# Side-chain substitutions in a minibinder against a carrier domain-containing protein

The binding site on this carrier domain-containing protein places acidic side chains and a lysine beside aliphatic and aromatic ones. A binder must cover the nonpolar surface without stripping water from charges it cannot compensate. The variants below explore this problem in a 65-residue minibinder. All structures and effects on binding are computational predictions, not measurements.

Target sequence: MNNPLELDSVISSTQEILAQLLVLDRGDVTEHSSIVDDLSADSLDIVDLSFQLGRQYGCTLPKTSVLDHAVAVFGDATRFIEKGRITQDGVALLEQSLSAYAPGQLHVGMQPGDVFSATTVRNWALQCHNVFNHLPETCPECGAAHAQLNERQQVVCGGCSARLTPLDGDSISRLLVEQYAATQLKASA

Starting binder: MAFWFFELLSDYTRRILATGAFSPELQARFRHARAILRTWDQRDPLVRESSRLIDELLDAMDRAQ

Co-folded model of the target and the binder:
Amino acid sequence: MNNPLELDSVISSTQEILAQLLVLDRGDVTEHSSIVDDLSADSLDIVDLSFQLGRQYGCTLPKTSVLDHAVAVFGDATRFIEKGRITQDGVALLEQSLSAYAPGQLHVGMQPGDVFSATTVRNWALQCHNVFNHLPETCPECGAAHAQLNERQQVVCGGCSARLTPLDGDSISRLLVEQYAATQLKASA
Amino acid sequence: MAFWFFELLSDYTRRILATGAFSPELQARFRHARAILRTWDQRDPLVRESSRLIDELLDAMDRAQ
Repeated sequence: MNNPLELDSVISSTQEILAQLLVLDRGDVTEHSSIVDDLSADSLDIVDLSFQLGRQYGCTLPKTSVLDHAVAVFGDATRFIEKGRITQDGVALLEQSLSAYAPGQLHVGMQPGDVFSATTVRNWALQCHNVFNHLPETCPECGAAHAQLNERQQVVCGGCSARLTPLDGDSISRLLVEQYAATQLKASA
Repeated sequence: MAFWFFELLSDYTRRILATGAFSPELQARFRHARAILRTWDQRDPLVRESSRLIDELLDAMDRAQ
């Protein structure tokens, strides 16, 4: 089904959650703010952000990185992280992930802390928005093939108003890794 | 980086446990995080490991009171 979420609305919700969670002025939380470096979020704040976005929209965000899924699929940990530093494959996969890091946002050779520093409000909003690109083909309750927003900005079936749940974020991350693997096989051929 | 925010959470939990830098605010925040983790699939080893560490920390905070 179509994704009825508008990215700007999800960005706004993410900003509001973070402002309340971190006790900041709403105007100090921009879409380009680094969650860690600019807003001083810690690990507990990140867990809470993931929970609140998932609860508000009715989804499950990924709990592990797409690189963890990639190591499981490819069986070679050094392909994506070598000597504690992200490889070219690691950057490419993160750019294709639900967080959708922009070209130039990440660099080969970054360590995990550098990735956290580069991760913005917009990246979290993108993660939440992009999960809804993976709604079921048809409503499991009535069979309609159209999703829409209700008055509370929740994703519902256009035919019967049932809440629609996308595939969970870690399952989506695995699909994206499988798509990356298929691209690598074609490029090698 | 391989377990993105689970690694962050586990490292933070271990740091608080090792330093003993306990507070009622941290205790409440860790209890909230534990409640969130309990909504996730408990068959996931990363969920289990983070939950175990947080339980250990909360037990230590309880004993220190």

## Trp4His + Tyr12His

With Trp4His + Tyr12His, predicted binding is much stronger than for the starting design. In the binder's N-terminal loop, Trp4 rests on target Val115 and Phe116, whereas histidine only grazes Ser65, Asp68 and Phe116. In helix 1, His12 preserves the tyrosine's packing against target Asp42 and Leu44 but hydrogen-bonds to Ser43 instead of Asp42. Smaller rings may fit better, although neither substitution can be credited alone. Both are carried forward.

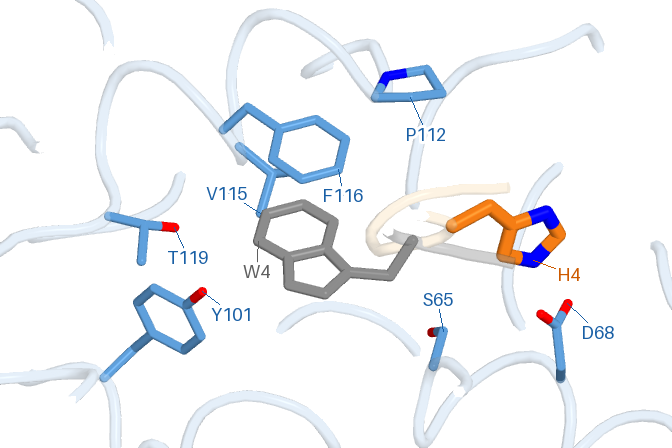
Trp4His near target Ser65, Asp68, Val115 and Phe116, with the old side chain gray, the new one orange and target residues blue. Here and below, any dashes link polar atoms that lie close in one sampled model; some don't hold up in repeat predictions, and the text doesn't count them.

## Met1Tyr

Met1Tyr is inferior by the score to the best design so far. The binder's terminal methionine only brushes target Asp68, and tyrosine finds no lasting partner, so the contacts do not explain the loss.

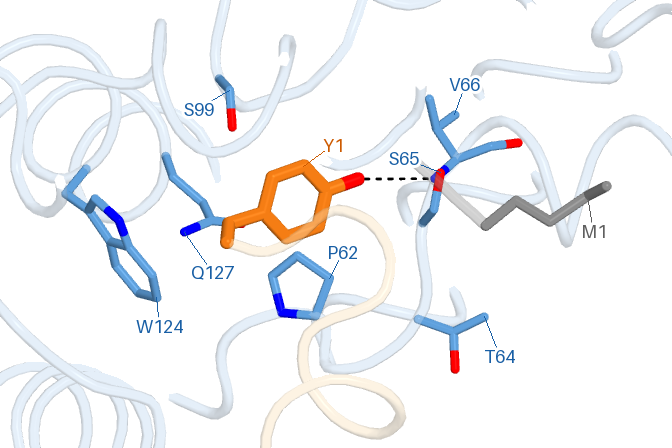
Met1Tyr near target Ser65, Ser99 and Trp124, with the old binder superposed on the new pose.

## Phe5Tyr + Leu8Pro

Phe5Tyr + Leu8Pro is predicted to destabilize the complex severely. In helix 1, Phe5 ordinarily lies against target Ile46, Val47 and Lys63, and binder Leu8 against target Phe116; the variant cannot be placed reliably. Proline may disrupt the helix, and the added hydroxyl may be costly to bury, but their effects are not separated.

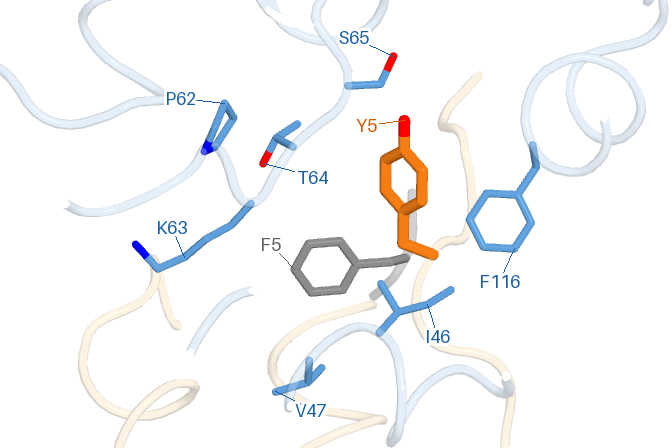
Phe5Tyr near target Ile46, Val47 and Lys63.

## Met1Leu + His32Asn

Met1Leu + His32Asn leaves predicted binding essentially unchanged and is not retained. Leu1 gains a backbone hydrogen bond to target Ser65. In helix 2, Asn32 reproduces the histidine's hydrogen bond to target Asp48, suggesting that either donor can serve this carboxylate.

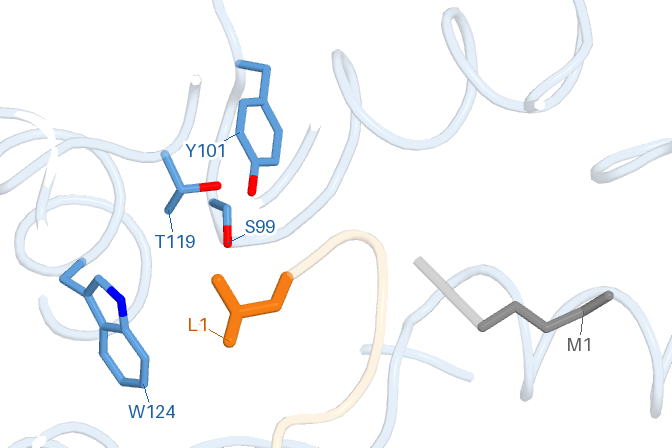
Met1Leu near target Ser99, Tyr101, Thr119 and Trp124, with the old binder superposed on the new pose.

## Thr39Leu

Predicted binding is weaker with Thr39Leu. This helix 2 position advances from a glancing contact to packing against target Phe51, but binder Phe3, His12 and Ile36 lose target Val115, Leu44 and Val47, respectively. Despite some new contacts elsewhere, the larger side chain may disturb the overall fit.

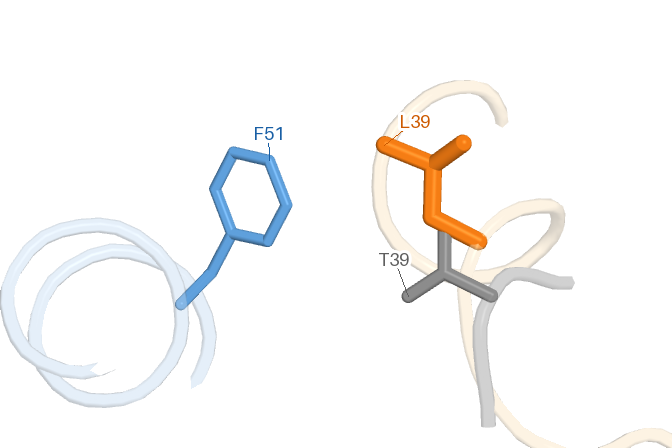
Thr39Leu beside target Phe51.

## Ile36Thr

Ile36Thr is predicted to destabilize the complex. From helix 2, isoleucine spans target Val47, Asp48 and Phe51, while threonine reaches only Phe51. A smaller, more polar side chain probably covers this largely hydrophobic patch less well.

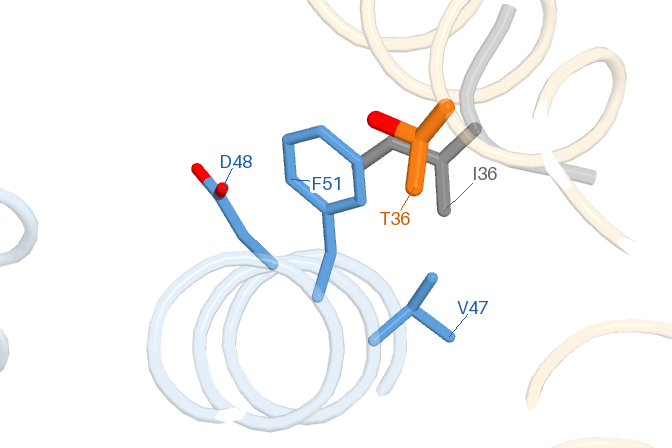
Ile36Thr beside target Val47, Asp48 and Phe51.

## Phe3Tyr + Ile36Leu

By the score, Phe3Tyr + Ile36Leu is inferior to the best design so far. The ring at loop position 3 moves from target Ser65 and Val115 to Pro112, Gly113 and Phe116. Binder Leu36 keeps target Asp48 and Phe51 but misses Val47. Either the relocated ring or the altered branching could be responsible.

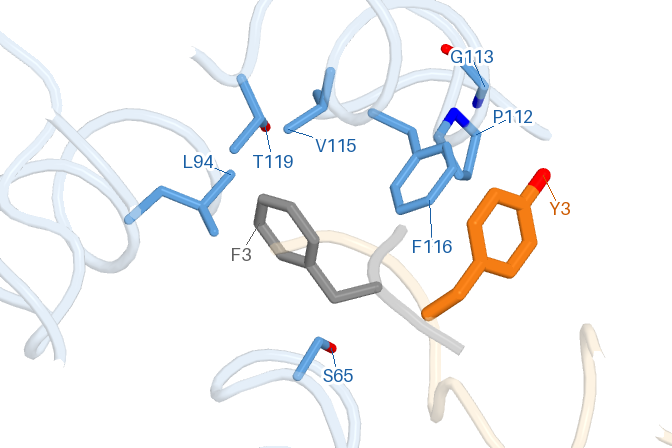
Phe3Tyr among target Ser65, Pro112, Gly113, Val115 and Phe116.

## Phe5Trp + Leu9Trp

Phe5Trp + Leu9Trp makes predicted binding much weaker. Trp5 keeps target Ile46 and gains Trp124, but gives up Val47 and Lys63. Binder position 9 moves from target Ser43 to Leu44 and Val47, while binder His12 loses its contact with that leucine. Two indoles on successive turns of helix 1 may be too bulky for this surface.

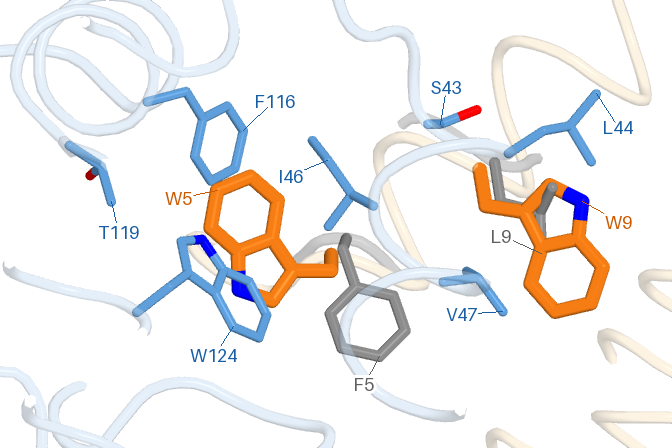
Phe5Trp + Leu9Trp near target Ser43, Leu44, Ile46, Val47 and Trp124.

## Ile36Ser

Ile36Ser gives weaker predicted binding. Like threonine, serine retains target Phe51 but loses Val47 and Asp48. A new hydrogen bond between the backbones of binder Phe5 and target Lys63 apparently fails to offset the missing packing.

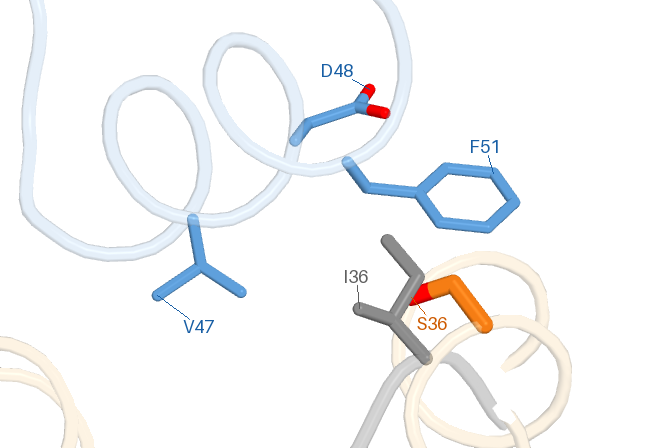
Ile36Ser beside target Val47, Asp48 and Phe51.

## Ile36Val

Ile36Val is inferior by the score. Valine maintains the contacts with target Val47 and Phe51, yet no longer reaches Asp48. Hydrophobicity alone therefore seems insufficient, and the extra carbon of isoleucine may complete the fit.

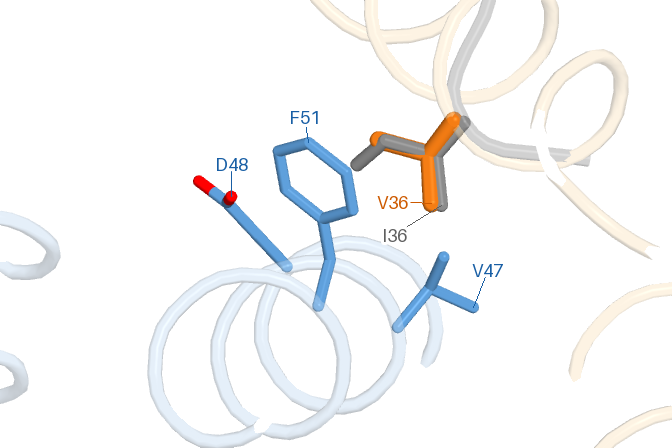
Ile36Val beside target Val47, Asp48 and Phe51.

## Arg29Ile

Arg29Ile is predicted to destabilize the complex greatly. In helix 2, Arg29 forms salt bridges with target Asp42 and Asp45 and lies against Leu44. Isoleucine keeps only a marginal contact with Leu44, and the binder shifts, separating its Leu9 from target Ser43 and its His12 from target Asp42. Pairing a long cation with two carboxylates appears to help orient the whole binder.

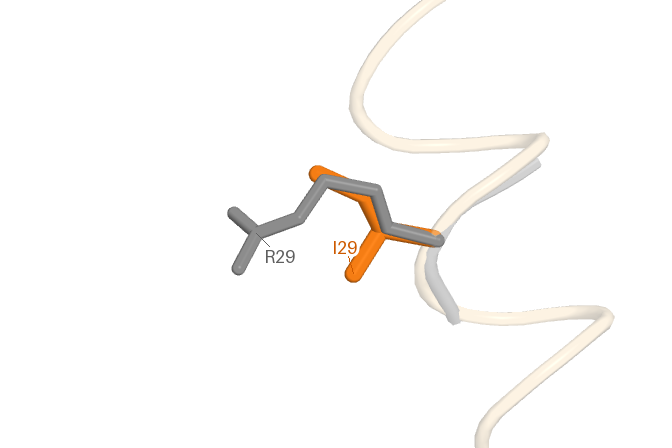
Arg29Ile, with the old binder superposed on the new pose and no target residue close enough to draw.

## Ala2Ile + Arg29His

Predicted binding is far weaker with Ala2Ile + Arg29His. Beforehand, loop residue Ala2 skims target Ser65, Ile81 and Pro112; afterwards, the binding mode is too uncertain to assign contacts. Histidine is shorter than arginine and mostly neutral, so loss of the salt bridges is plausible, although Ile2 may contribute.

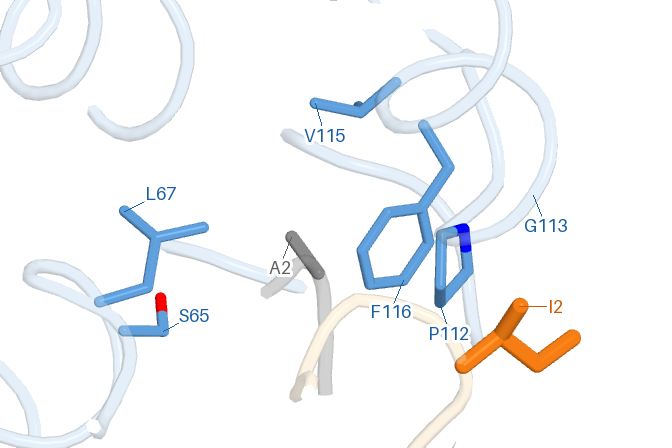
Ala2Ile near target Ser65, Pro112 and Val115, with the variant superposed on the earlier design's pose.

## Ala2Ile + Ile36Tyr

Ala2Ile + Ile36Tyr is far inferior by the score. Ile2 settles against target Ile81 and Pro112, but binder Tyr36 retains only target Phe51, and binder Phe5 also loses target Val47. The aromatic ring may fit poorly where isoleucine sits, though Ala2Ile is never tested alone and could share the cost.

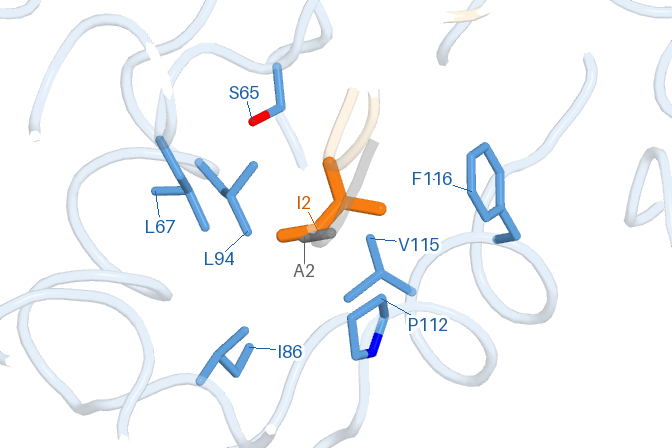
Ala2Ile near target Ser65, Ile86, Leu94 and Pro112.

## Asp44Ile

Asp44Ile is predicted to stabilize the complex and joins His4 and His12 in the best design so far. In the loop after helix 2, aspartate has no persistent target contact, whereas isoleucine lies against target Lys63, plausibly along its methylene chain. Binder Trp40 gains target Val47, and binder Phe5 exchanges target Lys63 for Trp124. The benefit may come from this broader nonpolar packing.

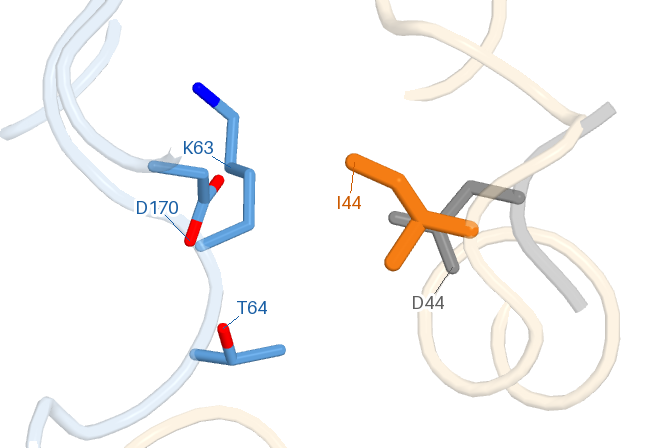
Asp44Ile near target Lys63, Thr64 and Asp170.

## Ile36Asn + Thr39Phe

With Ile36Asn + Thr39Phe, predicted binding is much weaker than for the best design so far. Both new side chains meet target Phe51, but position 36 loses target Val47 and Asp48, and binder Phe3 loses target Ile86 and Gln111. The effects are not separated, but again more contact with Phe51 does not seem to compensate for losses elsewhere.

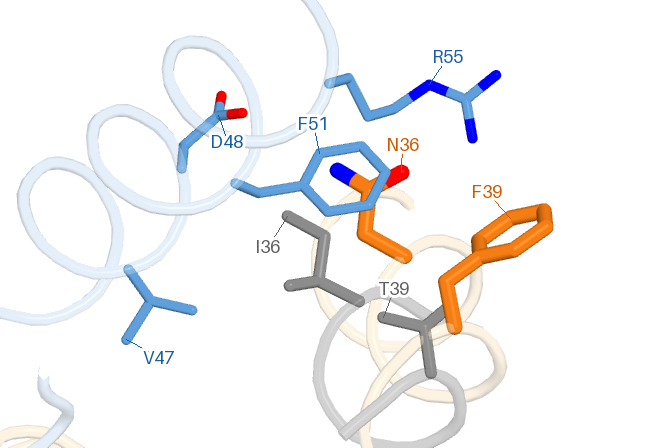
Ile36Asn + Thr39Phe near target Val47, Asp48, Phe51 and Arg55.

## His4Ser + Ser10Gln

His4Ser + Ser10Gln is superior by the score, and both substitutions are kept. His4 rests against target Thr64 and Ser65, whereas serine hydrogen-bonds to the backbone of target Lys63. Neighbouring binder Phe3 trades target Gln111 for Phe116. Position 10 has no stable target contact before or after, although glutamine may favor helix 1 more than serine does. Either substitution could supply the gain.

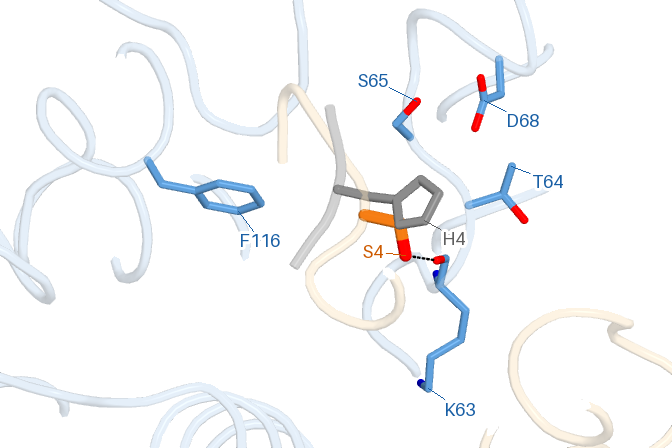
His4Ser near target Lys63, Thr64, Ser65 and Phe116.

## Trp4Ser + Ser10Gln + Tyr12His + Asp44Ile

The best design overall carries these four substitutions. Its interface is modelled with confidence, and its predicted binding is much stronger than that of the starting design.

Final binder: MAFSFFELLQDHTRRILATGAFSPELQARFRHARAILRTWDQRIPLVRESSRLIDELLDAMDRAQ

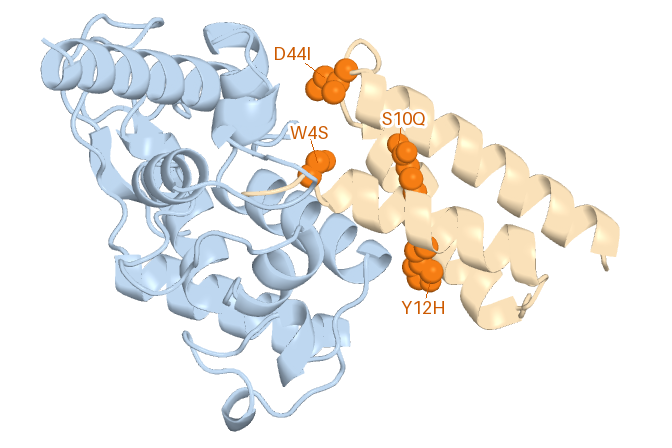
The final complex, with the target pale blue, the binder pale orange and side chains that differ from the start as orange spheres.

At the target's acidic patch, the predictions favor a binder with Arg29 bridging target Asp42 and Asp45, a hydrogen-bond donor at position 32 for target Asp48, and His12 bonded to target Ser43. On the nonpolar surface, they favor closely fitted hydrophobes: Ile36 across target Val47, Asp48 and Phe51, Phe5 against target Ile46 and Trp124, Phe3 and Leu8 on target Phe116, and Leu9 on target Ser43 and Val47. Target Lys63 is best served by isoleucine at binder position 44, with a small polar residue at position 4 to meet its backbone. Support for several of these choices, including Ser4 and His12, comes only from paired substitutions.

The predictions disfavor removing the charge at binder position 29, changing the size or polarity of Ile36 and enlarging Thr39. With less certainty about the individual residues, they also disfavor proline or paired tryptophans on the binding face of helix 1.